# Engineering a nanobody against a YbaB/EbfC family protein

The target is a YbaB/EbfC family DNA-binding protein from Syntrophomonadaceae.

Target sequence: METEDLSRMLNSAEQLRQRLVDIDKSLKKGVFTVNSQNNLVSISMNYQQEVLDIFIDTSLLSPSKAGILKSSVVETINRAIKMARDKMIEETAKAINLLHIKE

Starting nanobody, numbered sequentially rather than by an antibody scheme: QVKLEESGGGSVQTGGSLRLTCAASGRTSSLFVMGWFRQAPGKEREFVSGIKLREGSTGYADSVKGRFTISRDNAKNTVDLQMNSLKPEDTAIYYCAATDVPIRVENEEYYQYWGQGTQVTVSS

A model of the two together, with the target as the first chain:
């Protein structure tokens, strides 16, 4: 590997590293909300998959509703995690494409 | 944009009371949460109390629970903090803060709008 080739590779790697840092900061600041299908559970999450709040309708706060509560929470959390994961994949792909444009 | 303005600060003796008011103006219909934070000299800013504007639920730091009460007045776009049984360790600059994001009230990182602060001093 020629010295000029190595230098170009190191510069490209540093550009990618910096863009990934920027993406990470942006993911933490982004907040979204997901509702269960019955609209009785709502979860706020950032794109780093941190749950920021949960809303549970009081109609689910009884022993007879425990099953519906559990399934609604699981459904909503898993959908939120998928949304956050998909966003990260999308942003990472954009960063790689922009790097090749800036040769 | 939301502008926050605190009032009601001052000096009181230990055991006294003060009422802080935070007035919000601008695009206030988008707000989800308002809260109070405080910073004593040489210490990190800490959560005091907060309220979710739409559902009305409240939260308090353990150090003020039972002594402080947060309330809202939707007609005036204000949030009040009634501070009773004040102690010297309550001495701090008190900041009103707000966010248009649905968060737990103690989550300082996501508060977007901040007032200038009002000094509360509790003497021995």
């Amino acid at each position: 590997m020629e010295t000029e080739d190595l230098s170009r590779m190191l510069n490209s790697a540093e550009q990618l590293r910096q863009r990934l840092v920027d993406i990470d900061k942006s993911l933490k600041k982004g907040v979204f909300t997901v509702n269960s299908q019955n609209n009785l559970v709502s979860i706020s999450m950032n794109y780093q998959q941190e749950v920021l709040d949960i809303f549970i309708d009081t109609s689910l706060l009884s022993p007879s509703k425990a099953g519906i509560l559990k399934s609604s929470v699981v459904e909503t959390i898993n959908r939120a995690i998928k949304m956050a994961r998909d966003k990260m994949i999308e942003e990472t792909a954009k960063a790689i494409n922009l790097l090749h444009i800036k040769e | 944009q939301v502008k926050l303005e605190e009032s009601g600060g001052g000096s009181v003796q230990t055991g006294g009371s003060l009422r802080l008011t935070c007035a919000a103006s601008g695009r206030t219909s988008s707000l989800f949460v308002m809260g109070w934070f405080r910073q004593a000299p040489g210490k990190e800013r800490e959560f005091v109390s907060g309220i979710k504007l739409r559902e009305g639920s409240t939260g308090y730091a353990d150090s003020v629970k039972g002594r402080f009460t947060i309330s809202r007045d939707n007609a005036k776009n204000t949030v009040d903090l009634q501070m009773n049984s004040l102690k010297p360790e309550d001495t701090a600059i008190y900041y009103c803060a707000a966010t248009d994001v649905p968060i737990r009230v103690e989550n300082e990182e996501y508060y977007q709008y901040w007032g200038q602060g009002t000094q509360v001093t509790v003497s021995s």

All structures here are computed, and each replacement's effect is inferred from those models rather than measured.

## CDR3 and the target's strands

The first candidate introduces p.Ile103Arg, p.Arg104Asn and p.Tyr110Gln into the starting nanobody, our initial incumbent. It is predicted to bind much more weakly. In the incumbent, Ile103 rests on target Leu52, while Arg104 forms a backbone-to-backbone hydrogen bond with that leucine. Tyr110 covers target Val31 and Leu52 and hydrogen-bonds to target Asn46 and the Lys28 backbone. Polar replacements probably suit this hydrophobic patch poorly, although the candidate has no reliable placement to inspect.

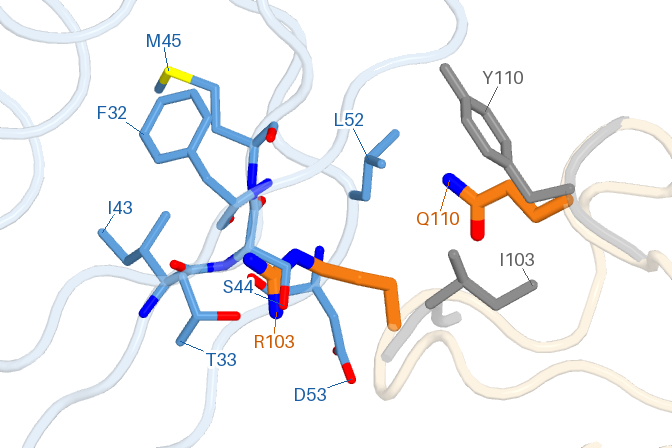
Replacements p.Tyr110Gln and p.Ile103Arg are overlaid on the incumbent's pose near target Thr33, Ser44 and Leu52, with old side chains gray, new ones orange and target residues blue. Each close-up shows one of several predicted models, with close polar atoms joined by dashes; the text follows the consensus of the predictions, so the two can differ.

With p.Phe32Trp, p.Asn107Asp and p.Gln112Glu, predicted affinity is lower. The incumbent's Phe32 and Gln112 make no persistent target contact, and its Asn107 only grazes target Leu52. These contacts do not explain the decline, and the candidate's own position is uncertain.

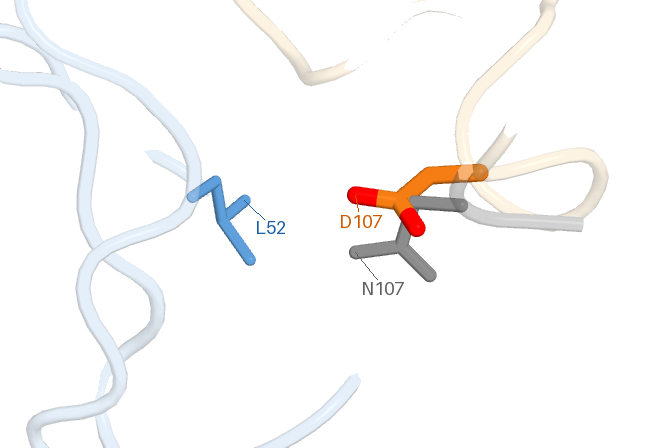
Replacement p.Asn107Asp is shown beside target Leu52.

Combining p.Arg104Ala with p.Tyr110Asp is expected to reduce affinity sharply. Alanine can still make backbone hydrogen bonds but lacks the long side chain that lies against target Asp53. Aspartate puts a short, charged group where a ring covered target Val31 and Leu52. Either could matter, and no dependable complex emerges.

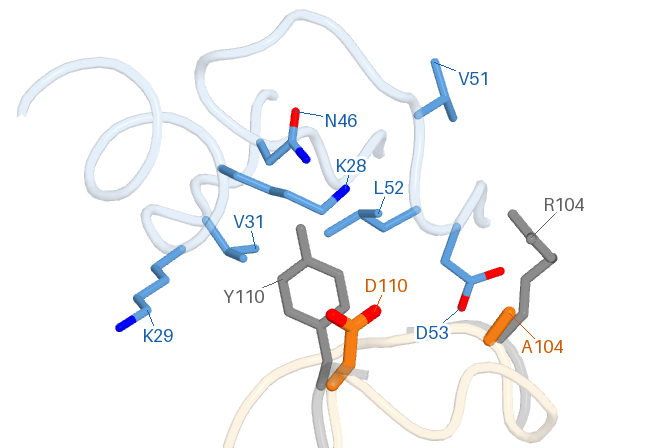
Replacements p.Tyr110Asp and p.Arg104Ala are overlaid on the incumbent's pose near target Val31, Asn46, Leu52 and Asp53.

Next come p.Pro102Asp, p.Ile103Leu and p.Glu109Lys, and predicted affinity decreases steeply. The incumbent's Pro102 sits against target Ser44 and hydrogen-bonds to it through the backbone, while Glu109 forms a salt bridge with target Lys28. Removing proline may loosen the loop, and lysine could turn attraction into repulsion. The model leaves the new contacts unresolved.

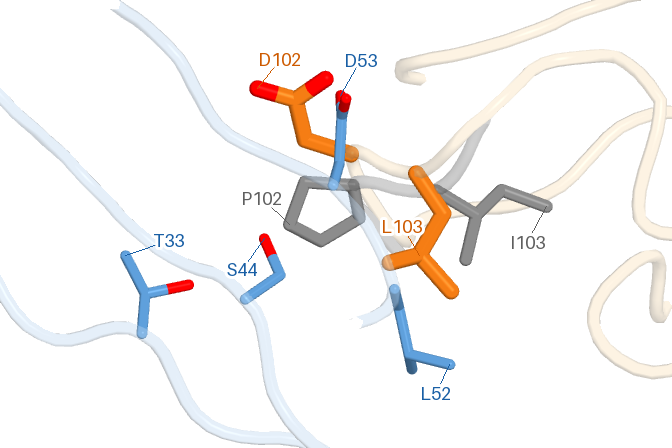
Replacements p.Pro102Asp and p.Ile103Leu are overlaid on the incumbent's pose near target Thr33, Ser44 and Leu52.

The pair p.Pro102Thr and p.Tyr110His is predicted to be very harmful. Threonine lacks proline's backbone constraint. Histidine is aromatic but shorter than tyrosine, so it may fail to span target Val31, Leu52 and Asn46. With no well-defined complex, both explanations remain inferences.

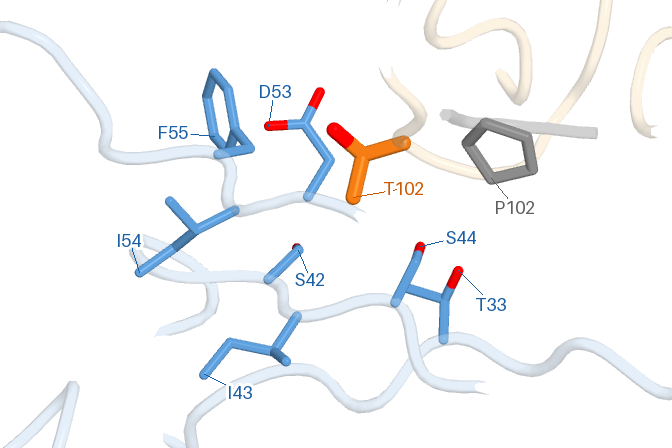
Replacement p.Pro102Thr is shown near target Thr33, Ser44 and Asp53.

## CDR2 and CDR3 around target Asp53

A candidate carrying p.Glu55Lys and p.Arg104Leu has far lower predicted affinity and cannot be placed reliably. The incumbent's Glu55 only brushes target Phe55, whereas Arg104 leans against target Asp53. Leucine removes a positive charge beside that acid, but the charge reversal in CDR2 could also contribute.

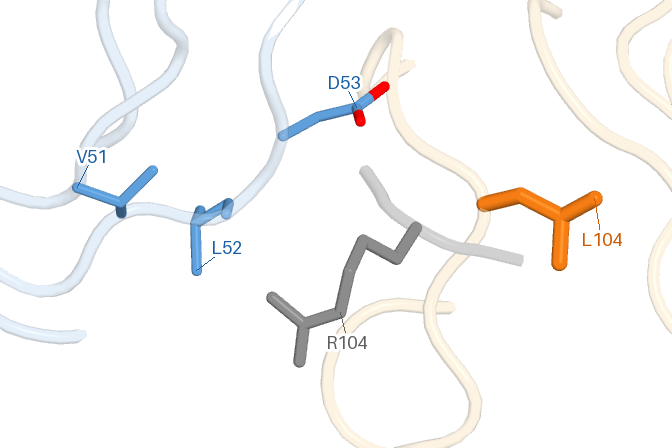
Replacement p.Arg104Leu is overlaid on the incumbent's pose beside target Val51, Leu52 and Asp53.

Introducing p.Lys52Tyr and p.Ile103Leu is also expected to reduce affinity greatly. The nanobody's Lys52 forms a salt bridge with target Asp53, which neutral tyrosine cannot reproduce. Leucine keeps hydrophobic character beside target Leu52 but branches differently from isoleucine. The binding arrangement becomes uncertain, and neither replacement is tested alone.

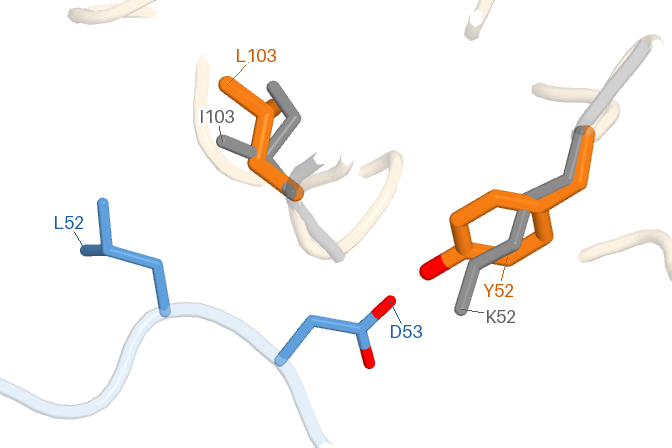
Replacements p.Ile103Leu and p.Lys52Tyr are overlaid on the incumbent's pose beside target Leu52 and Asp53.

## CDR3 over target Val31 and Leu52

With p.Asn107Asp and p.Tyr110Met, the nanobody is predicted to bind far more weakly, with no settled orientation. Methionine is hydrophobic but lacks the flat ring and hydroxyl that Tyr110 presents to target Val31, Leu52, Asn46 and Lys28. Since Asn107 makes so little contact, losing tyrosine is the likelier cause.

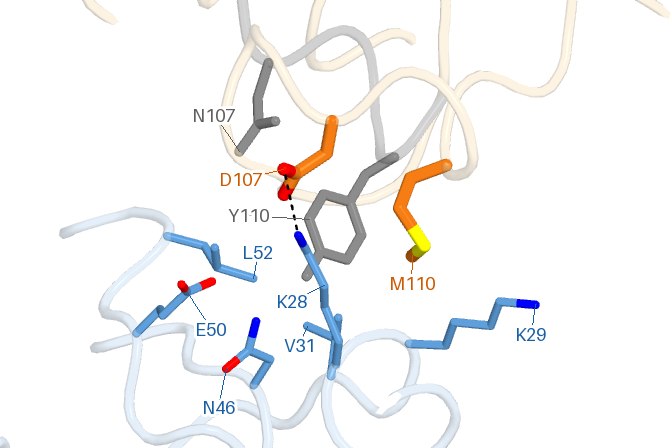
Replacements p.Tyr110Met and p.Asn107Asp are shown near target Lys28, Val31, Asn46 and Leu52.

Predicted affinity decreases markedly for p.Val101Gln, p.Pro102Trp and p.Arg104Tyr. The incumbent's Val101 makes a nonpolar contact with target Val31, and Pro102 fits against target Ser44. Two bulky rings in this stretch may disturb its fit along the strands, though the model is too uncertain to show how.

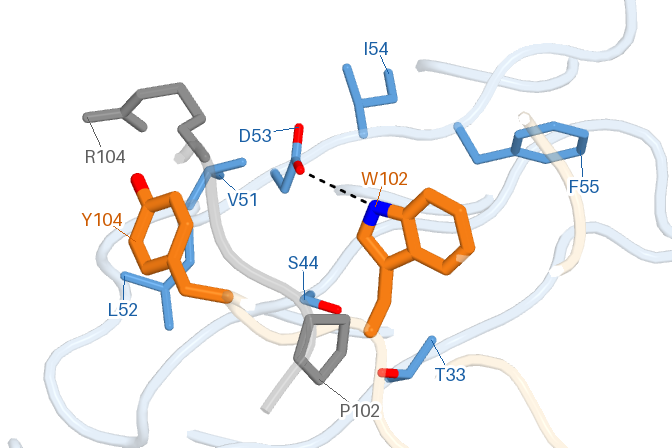
Replacements p.Pro102Trp and p.Arg104Tyr are shown near target Thr33, Ser44, Asp53 and Phe55.

The set p.Val101Leu, p.Pro102Ile and p.Tyr110Arg is predicted to be harmful. Leucine and isoleucine keep nonpolar surface available for target Val31 and Ser44, but proline's rigidity is lost and a charge replaces the ring over target Leu52. Either loss may matter, and no trustworthy placement distinguishes them.

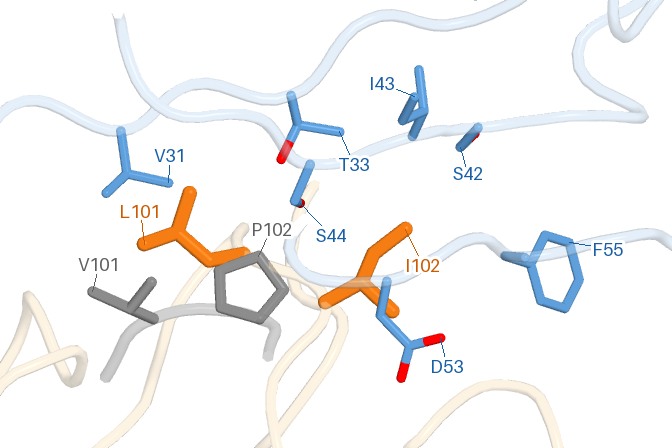
Replacements p.Pro102Ile and p.Val101Leu are shown near target Val31, Thr33 and Ser44.

For p.Asn107Ser with p.Tyr110Ser, predicted affinity is much lower. Serine retains a hydroxyl at position 110 but is probably too short to reach target Asn46 or cover Val31 and Leu52. The complex is poorly defined, and the starting nanobody remains the incumbent.

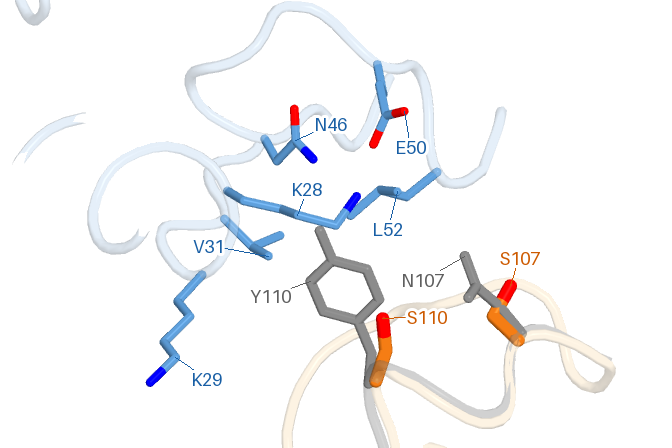
Replacements p.Tyr110Ser and p.Asn107Ser are overlaid on the incumbent's pose near target Val31, Asn46 and Leu52.

## CDR1 and CDR3 across the strands

The candidate with p.Phe32Trp and p.Glu109Thr is predicted to bind more tightly. Where phenylalanine made no lasting contact, the larger Trp32 reaches target Ser42 and Phe55. The nanobody's Glu55 also settles against target Phe55, and Pro102 gains contact with target Thr33. Meanwhile, Thr109 gives up the salt bridge to target Lys28, and Arg104 loses its backbone hydrogen bond and close contact with target Asp53.

The added aromatic contact plausibly outweighs these losses, but tryptophan also appeared in an earlier candidate with lower predicted affinity, so context matters. Both replacements pass into the new incumbent.

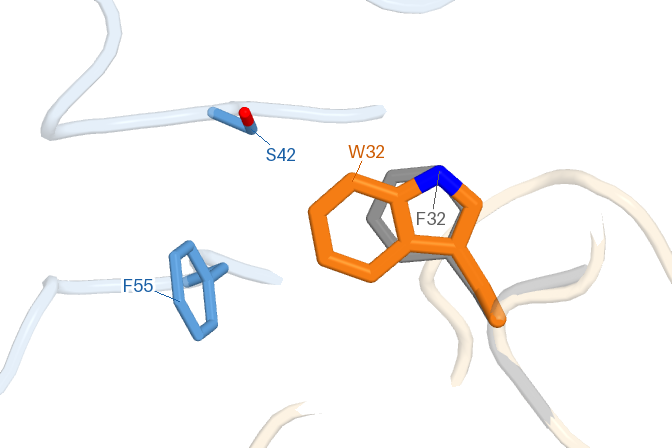
Replacement p.Phe32Trp is shown beside target Ser42 and Phe55, with the earlier nanobody overlaid on the new pose.

Adding p.Asp100Glu, p.Val101His and p.Asn107Asp is expected to enhance affinity. His101 keeps valine's contact with target Val31, extends to target Phe32 and hydrogen-bonds to target Thr33. Its ring offers both a flat surface and polar nitrogens, which suits this mixed patch. Glu100 just reaches target Thr33, while Asp107 has no persistent contact. Histidine is the likeliest contributor, though its effect is not isolated. This candidate becomes the incumbent, with all three replacements.

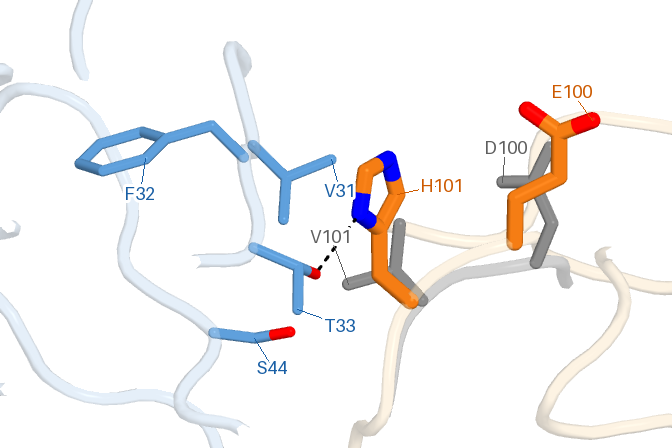
Replacements p.Val101His and p.Asp100Glu are shown near target Val31, Phe32, Thr33 and Ser44.

## Target Phe55 and the surrounding surface

Together, p.Glu55Val, p.Ile103Leu and p.Arg104Gly are predicted to be strongly harmful, leaving the placement unresolved. Valine may be too short to match Glu55's contact with target Phe55, and leucine reshapes the contact with target Leu52. Arg104 now only skims the target, but glycine could make CDR3 too flexible.

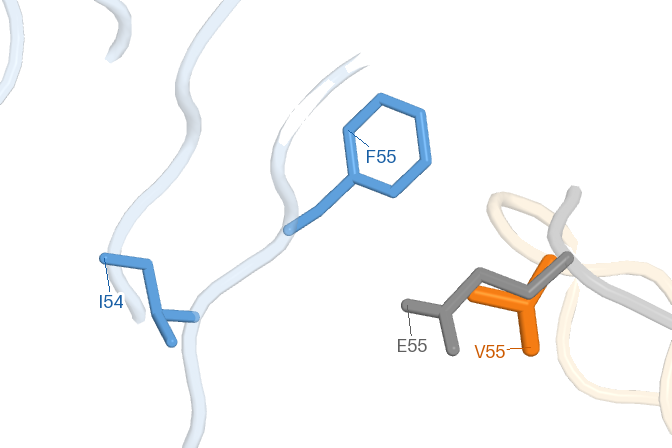
Replacement p.Glu55Val is shown beside target Ile54 and Phe55.

Predicted affinity falls far below the incumbent's with p.Arg54Val, p.His101Met and p.Tyr110Gln. Arg54 has only a glancing contact with target Phe55. Methionine, however, cannot reproduce histidine's hydrogen bond to target Thr33, and glutamine removes a ring that now also lies against target Lys29 and Asn46. These losses are plausible causes, although no convincing complex is available.

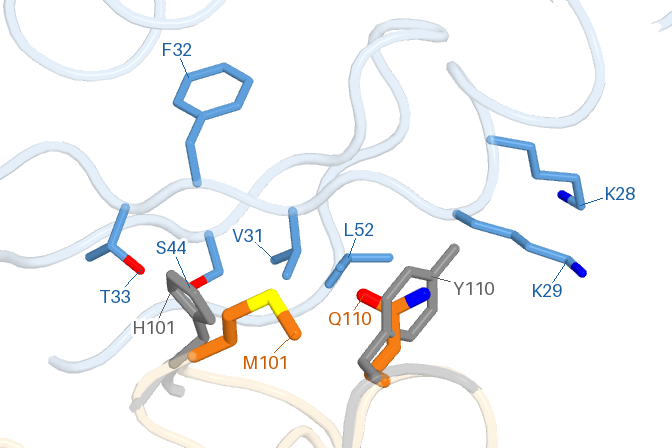
Replacements p.Tyr110Gln and p.His101Met are overlaid on the incumbent's pose near target Lys29, Val31, Thr33 and Leu52.

A nanobody bearing p.Trp32Asn and p.Lys52Tyr is predicted to bind much more weakly. Asn32 loses tryptophan's contacts with target Ser42 and Phe55, and Tyr52 only grazes target Asp53, where lysine formed a salt bridge. The nanobody's Arg54 gains contact with target Phe55, apparently without compensating. The incumbent stands.

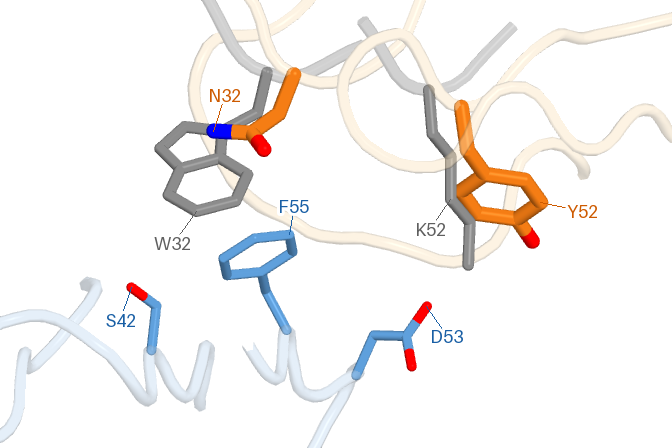
Replacements p.Trp32Asn and p.Lys52Tyr are shown near target Ser42, Asp53 and Phe55.

## The interface as a whole

The best design carries p.Phe32Trp, p.Asp100Glu, p.Val101His, p.Asn107Asp and p.Glu109Thr. Its predicted affinity is far higher than the starting nanobody's, and its modelled interface is moderately confident.

Final sequence: QVKLEESGGGSVQTGGSLRLTCAASGRTSSLWVMGWFRQAPGKEREFVSGIKLREGSTGYADSVKGRFTISRDNAKNTVDLQMNSLKPEDTAIYYCAATEHPIRVEDETYYQYWGQGTQVTVSS

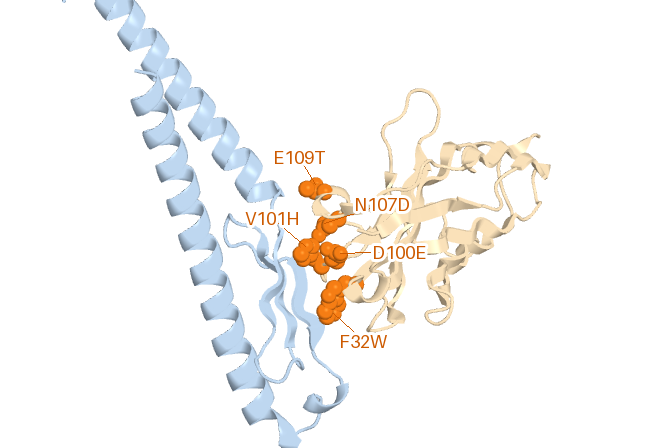
The final complex shows the target in pale blue, the nanobody in pale orange and side chains that differ from the start as orange spheres.

The predictions favor covering the target's strands with rings that also satisfy nearby polar groups. In CDR3, that means Tyr110 over target Val31 and Leu52, hydrogen-bonded to Asn46 and the Lys28 backbone, and His101 at target Val31, Phe32 and Thr33. Rigid Pro102 suits target Thr33 and Ser44, and hydrophobic Ile103 suits target Leu52. From the other loops, the models favor large, aromatic Trp32 at target Ser42 and Phe55, Glu55 alongside Phe55, and positively charged Lys52 opposite target Asp53. The salt bridge to target Lys28 appears dispensable.

The predictions argue against replacing the nanobody's Tyr110, Pro102, Ile103, Lys52 or Arg104, even though the arginine ends up making little contact. Every candidate altering one of these has lower predicted affinity, but each carries several replacements, so the evidence is firmer for combinations than for any single position.